The difficulty with this site on HcpC, a putative beta-lactamase from Haemophilus, is that its helices present aromatic and aliphatic side chains with lysines and acidic residues close by. A binder has to cover an oily surface while accommodating those charges. All the structures and binding effects here come from computation, and none has been measured.

The target, possibly one domain of the protein: MYFEGRGVKQDDFEAMKWFSKAAEQGNAKAQFIVGGLYWFGKGVQVNKSLAKEWLGKACDNGDQQGCEFYGKLNRGEM

The starting 92-residue minibinder: DEEREEAFRDLAGKLRALAQKYGIDPNHDSDELERKFEKLSDEELERLLDRLFNIFEEAIERGVPELFPPHVWRFIMMVAFEILFELQRRRQ

Folding the sequences together gives this model.
């Protein structure tokens, strides 16, 4: 990641790719975000199984809300 | 560019106004959000959820999603899940 004084990125659709890439590299915050994208169908087609998988990964990587929500979704048949 | 920055400021303002209207704060944890949402009607919760997602979708359409910091997106998703859980709790 390089230092930026401008604060603006060029390709707007690349932001979704950036979240997915960070999530694949183990970033727990990004994994939580991607889980939400798949659960609510935002920028991607709804996929509740994949959403739970990403929340579980977020939990494994230290995101406490990822742990809590993963558990709630599994217990509540969500 | 200036169009993108203007779009970001507009959407950030809408998000701030919405958070202020419902008394939610990015510093709130899940327990604090749960307590607040218990007091809101189904209609208020659904309206809040719709408005949050409209801001998110508009950011994508206007080409500025990366101008929001990751913690803002995480906050939006956390609020969305807490609303989901509260509405489902009421139906059980």

The binder lays its fourth helix across the site, with further contacts from its third helix and the connecting loop. Each mutant is made from the best design so far, the incumbent, and compared with it.

The calculations indicate that Phe85Arg strongly disfavors complex formation. The binder's Phe85, late in the fourth helix, rests against target Phe69, Lys72, Leu73 and Met78. With arginine, the model finds no reliable binding arrangement, so there are no new contacts to inspect. Trading a ring for a positive charge probably suits neither the nonpolar neighbors nor the lysine. The starting design remains the incumbent.

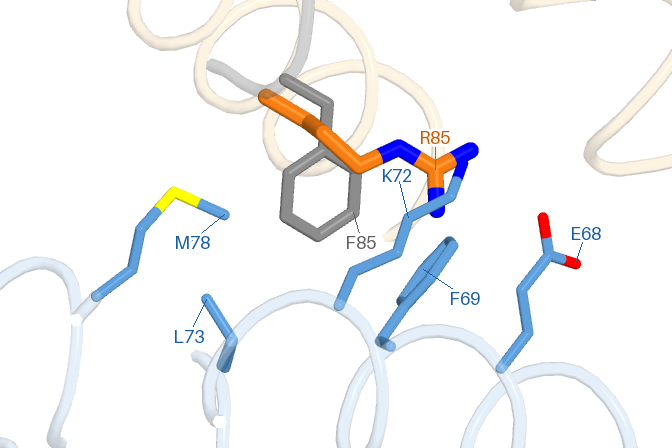
Phe85Arg overlaid on the earlier pose near target Phe69, Lys72, Leu73 and Met78, with the old side chain gray, the new one orange and target residues blue. Dashes in these pictures mark polar contacts in a single prediction; some don't hold up in repeat predictions, and the text doesn't count them.

Arg74Ala, also in the fourth helix, is predicted to be a stronger binder than the incumbent. Arginine forms a salt bridge with target Asp63 and a hydrogen bond to target Gln65. Alanine gives up both but still touches target Lys29, Phe32 and Ile33, while binder Phe85 loses touch with target Met78. Plausibly those polar bonds do not repay the cost of confining a long, charged side chain beside a lysine. Ala74 is carried forward.

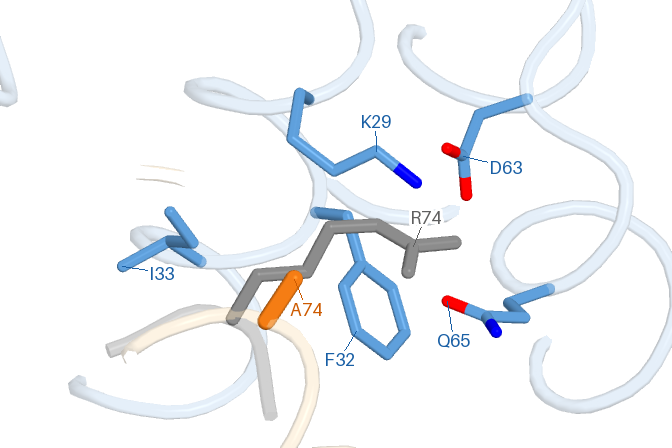
Arg74Ala with target Lys29, Phe32, Ile33, Asp63 and Gln65.

For Glu66Leu with Met77Ile, the computed outcome is an improvement in target engagement. In the binder's loop, Glu66 only grazes target Trp18, whereas leucine settles against it. In the fourth helix, Ile77 keeps methionine's contacts with target Phe32 and Gly36 but not Leu37. Leucine may suit the indole better than a carboxylate does, and branched isoleucine may fit more snugly, but this mutant cannot apportion the credit. Both mutations are kept.

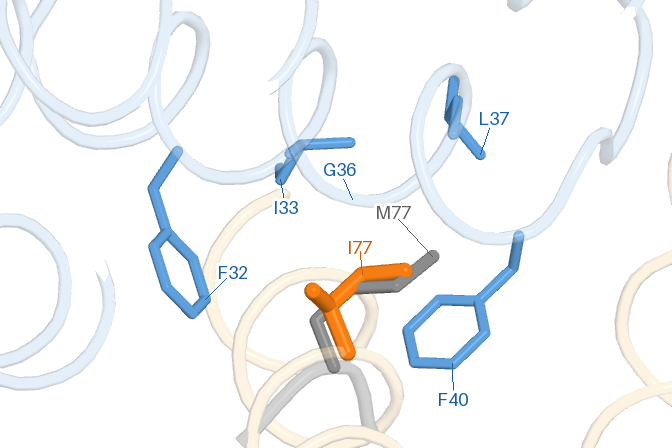
Met77Ile with target Phe32, Ile33, Gly36, Leu37 and Phe40.

Phe81His with Phe85Ala likely binds far more loosely, according to the model. The binder's Phe81 sits among target Gly36, Trp39, Phe40, Phe69 and Leu73, and Phe85 covers the adjoining patch. The mutant has no dependable pose. Making one ring polar and deleting the other presumably removes much of the buried hydrophobic surface, though their separate costs are unknown. The incumbent stays.

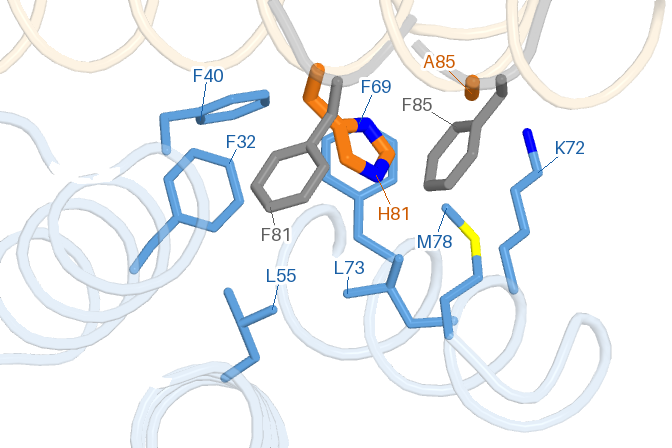
Phe81His and Phe85Ala overlaid on the earlier pose, with target Phe40, Leu55, Phe69, Lys72 and Leu73.

Ile60Phe comes out of the calculations as neutral toward complex formation. On the binder's third helix, Ile60 just brushes target Asp12, while phenylalanine reaches target Ala15 and Gly43. Those small residues at the rim probably offer a ring little to bury itself against. Ile60 is retained.

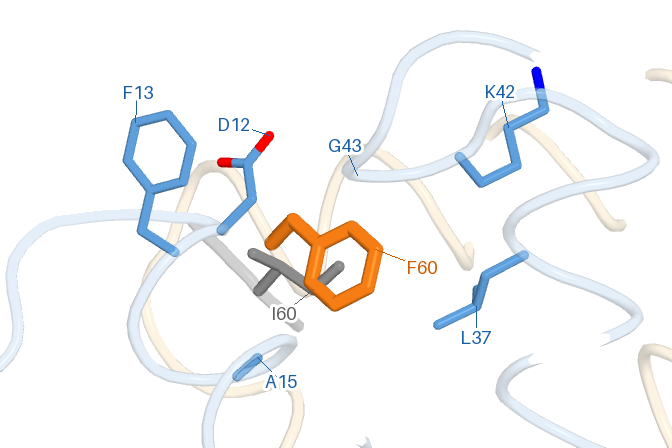
Ile60Phe with target Asp12, Phe13, Ala15, Lys42 and Gly43.

Ala74Val with Glu82Asp is predicted to bind about as effectively as the incumbent. Valine holds on to target Phe32 and Ile33 but leaves Lys29. Shortening binder residue 82, in the same helix, takes its negative charge away from target Glu68 while preserving contact with target Phe69. A salt bridge also appears between binder Arg4 and target Asp11. These changes sound helpful, but they either matter little or cancel out, and neither mutation is adopted.

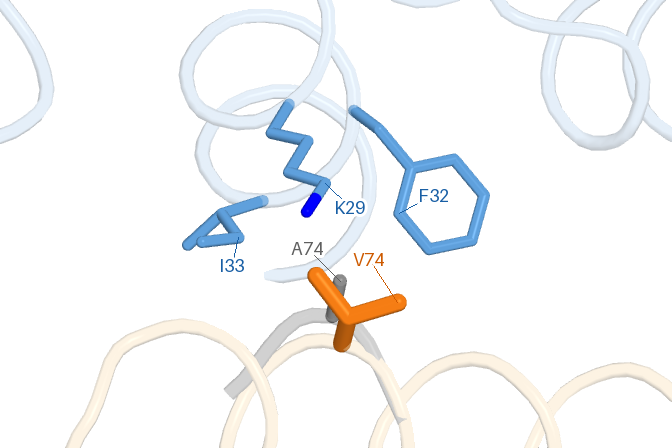
Ala74Val with target Lys29, Phe32 and Ile33.

The modelled outcome of Leu66Ala is essentially no change. The loop's contact with target Trp18 disappears, and alanine finds no lasting replacement. Leucine's contact therefore seems to be worth little here. The earlier paired gain may owe more to Ile77, or to removing the glutamate. Leu66 stays.

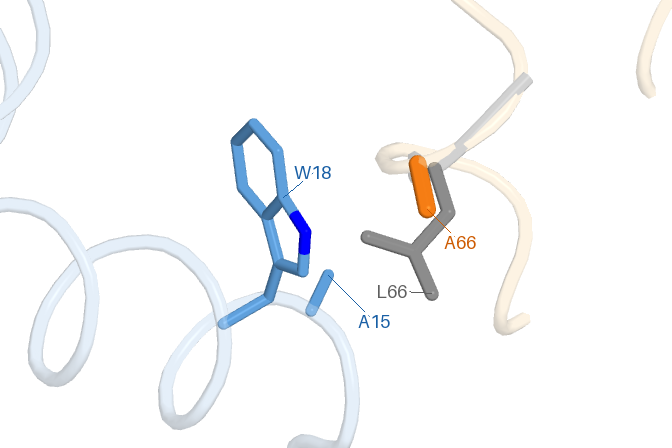
Leu66Ala with target Ala15 and Trp18.

Ile60Met with Phe85Arg is expected to bind much more loosely than the incumbent. Methionine picks up target Ala15. Arg85, which can be placed this time, forms a salt bridge with target Glu68, but lies close to the positive Lys72 and loses the ring's contacts with target Phe69 and Leu73. Since Phe85Arg alone was also heavily penalized, it is the likely cause, and a salt bridge seems a poor exchange for that hydrophobic cover. The mutant is dropped.

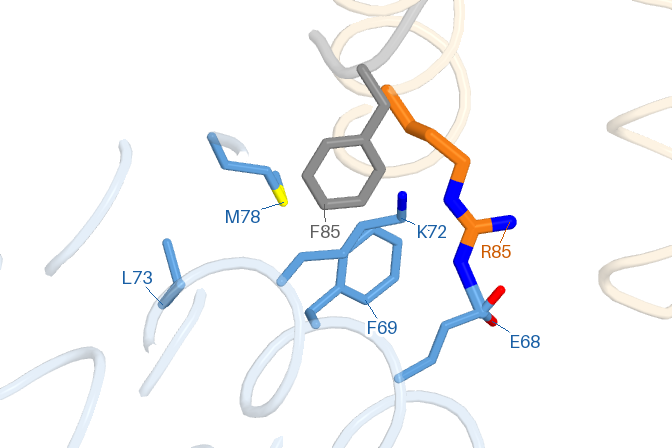
Phe85Arg with target Glu68, Phe69, Lys72, Leu73 and Met78.

The calculations indicate that Ile60Tyr neither favors nor disfavors the complex. Tyrosine leans on target Asp12 and Gly43, where isoleucine has only a glancing contact. As with phenylalanine, added bulk at this rim earns nothing evident, and the incumbent is unchanged.

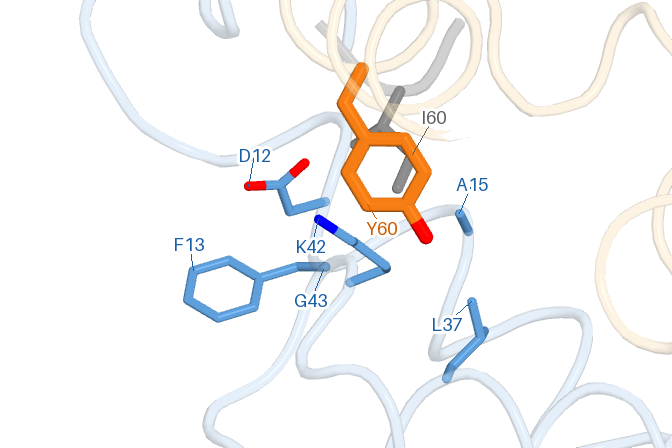
Ile60Tyr with target Asp12, Phe13, Ala15, Lys42 and Gly43.

Ile77Ser with Phe81Met is predicted to be a far weaker binder. These residues sit a turn apart on the binder's fourth helix, together covering the target from Phe32 and Gly36 across to Trp39, Phe40, Phe69 and Leu73. The mutant cannot be placed with confidence. Serine is small and polar, and methionine lacks a rigid, flat face, so either or both could undo the fit. Neither is kept.

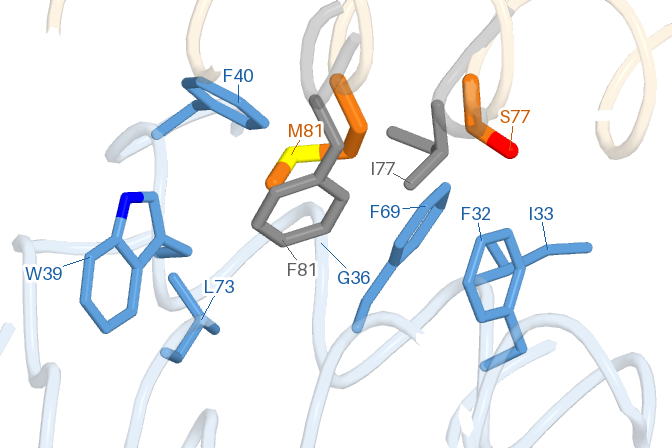
Ile77Ser and Phe81Met overlaid on the earlier pose, with target Phe32, Gly36, Trp39, Phe40, Phe69 and Leu73.

For Leu84His, computed engagement is about unchanged. Leucine, on the fourth helix, touches target Trp39, Phe40 and Met78. Histidine keeps the aromatic partners but loses the methionine, as does binder Gln88. The position may be exposed enough to tolerate a polar ring. Leu84 remains.

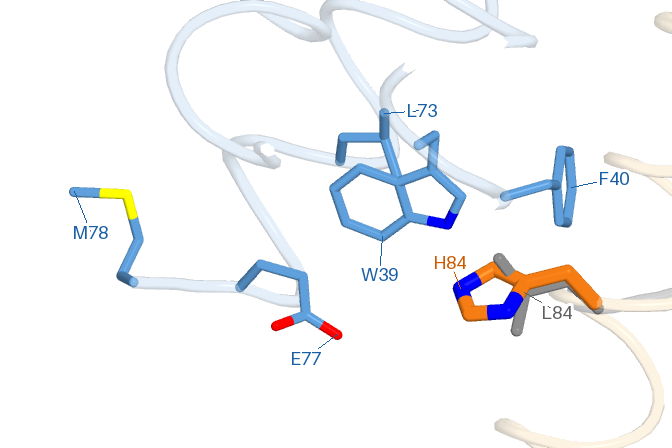
Leu84His with target Trp39, Phe40, Leu73, Glu77 and Met78.

Pro65Ala likely binds more tightly than the incumbent, the model suggests. This binder loop residue actually loses most of its contact with target Ala15. However, binder Leu66 now reaches that alanine, and binder Glu61 gains a backbone hydrogen bond to target Asp12. Removing proline's constraint may let the loop settle better, although the Leu66 contact also appears in neutral mutants and cannot explain much alone. Ala65 is carried forward.

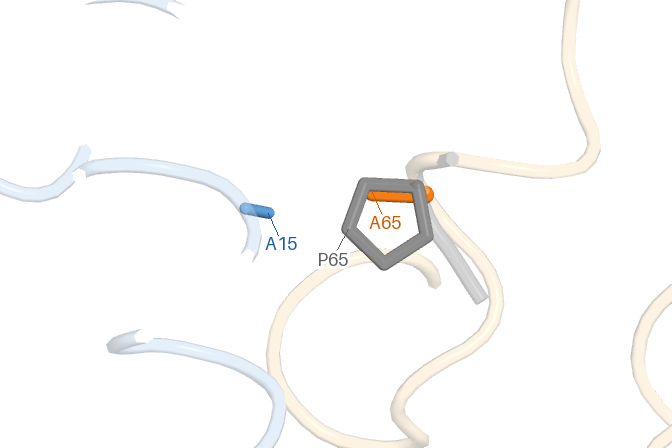
Pro65Ala with target Ala15.

The calculations indicate that Ala80Trp favors complex formation. Alanine, midway along the binder's fourth helix, reaches only target Phe40. Tryptophan extends to target Leu37 and Lys42 as well, probably covering nonpolar surface that was left open, including the lysine's hydrocarbon stem. Binder Ile77 trades target Gly36 for Ile33 and Leu37, and binder Glu61 loses its new hydrogen bond. Trp80 joins the incumbent.

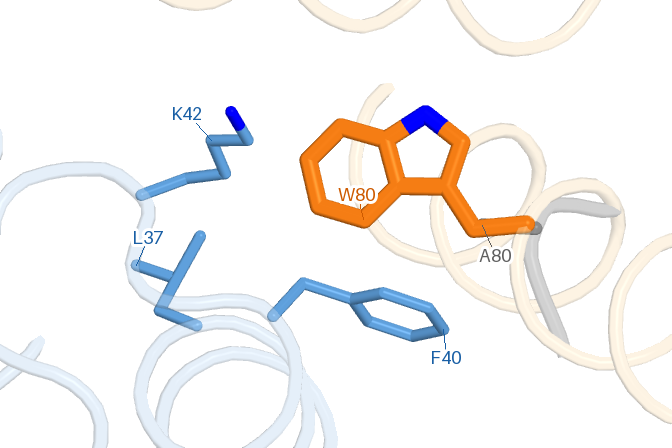
Ala80Trp with target Leu37, Phe40 and Lys42.

As a variant of that incumbent, Trp80Leu is a much weaker binder in the prediction. Like alanine, leucine touches only target Phe40, and binder Ile77 slips off target Leu37 and back onto Gly36. Hydrophobicity alone appears insufficient, and the indole's breadth and reach are probably what count. Trp80 stays.

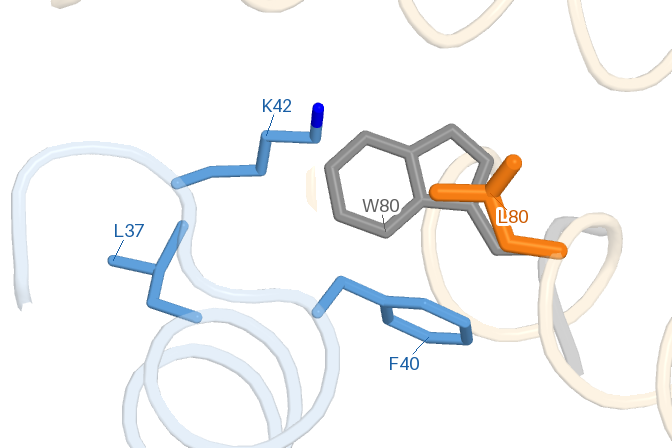
Trp80Leu with target Leu37, Phe40 and Lys42.

The predicted outcome of Arg4Glu with Pro70Glu is no real change. Binder residue 4, in the first helix, has no persistent target contact with either charge. At the start of the fourth helix, Pro70 rests on target Trp18, whereas glutamate hydrogen-bonds to target Asn27 and lies against Lys29. That looks like an even exchange, and neither mutation is kept.

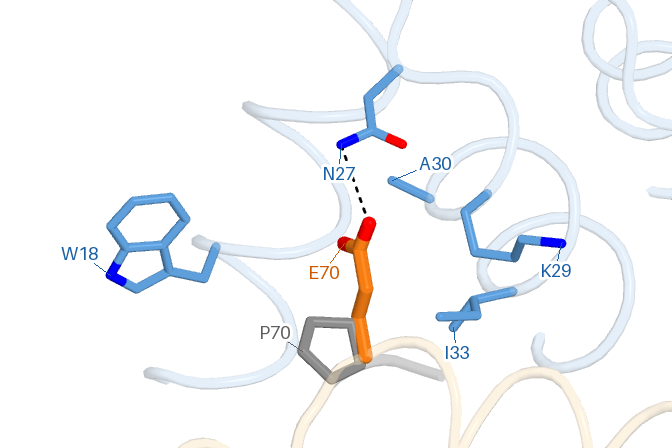
Pro70Glu with target Trp18, Asn27, Lys29, Ala30 and Ile33.

Ile77Met, restoring the original residue, is expected to bind far more loosely than the incumbent. Methionine keeps isoleucine's contacts with target Phe32, Ile33 and Leu37 and adds Gly36, so its own contacts do not explain the loss. Elsewhere, binder Trp80 loses target Leu37 and binder Leu66 loses target Glu14. The longer, more flexible chain may unsettle the neighboring tryptophan. This isolates a preference for isoleucine, at least with Trp80 present, and Ile77 stays.

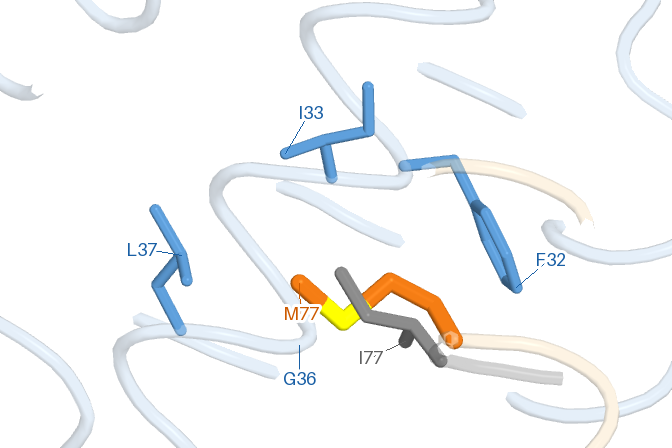
Ile77Met with target Phe32, Ile33, Gly36 and Leu37.

The best design overall carries Pro65Ala, Glu66Leu, Arg74Ala, Met77Ile and Ala80Trp. It is predicted to bind far better than the start, with a confidently modelled interface.

Its sequence: DEEREEAFRDLAGKLRALAQKYGIDPNHDSDELERKFEKLSDEELERLLDRLFNIFEEAIERGVALLFPPHVWAFIIMVWFEILFELQRRRQ

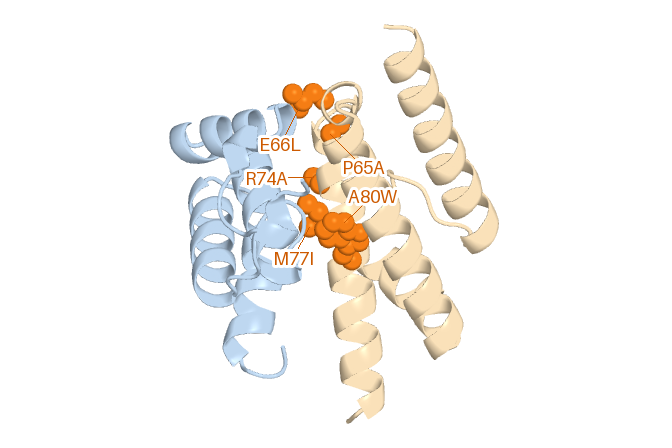
The final complex, with the target pale blue, the binder pale orange and side chains that differ from the start as orange spheres.

For this target, the predictions favor a continuous hydrophobic face on the binder's fourth helix. That means a small residue at 74 against target Phe32 and Ile33, branched isoleucine at 77, and a broad tryptophan at 80 spanning target Leu37, Phe40 and Lys42. They also favor keeping Phe81 over target Gly36, Trp39 and Phe40, although it was never changed alone, and Phe85 against target Phe69 and Leu73. Binder Phe53, Phe56 and Glu57 flank target Lys42 but were not varied.

In the binder's loop, alanine is preferred to proline at 65, while positions 60, 66, 70, 82 and 84 look more forgiving. The predictions argue against arginine at 74 or 85, even where it makes a salt bridge, and against leucine at 80, methionine at 77 beside Trp80, or paired swaps that make the central face smaller and more polar. Extra contacts at the rim bring little predicted gain compared with a close fit over the target's hydrophobic center.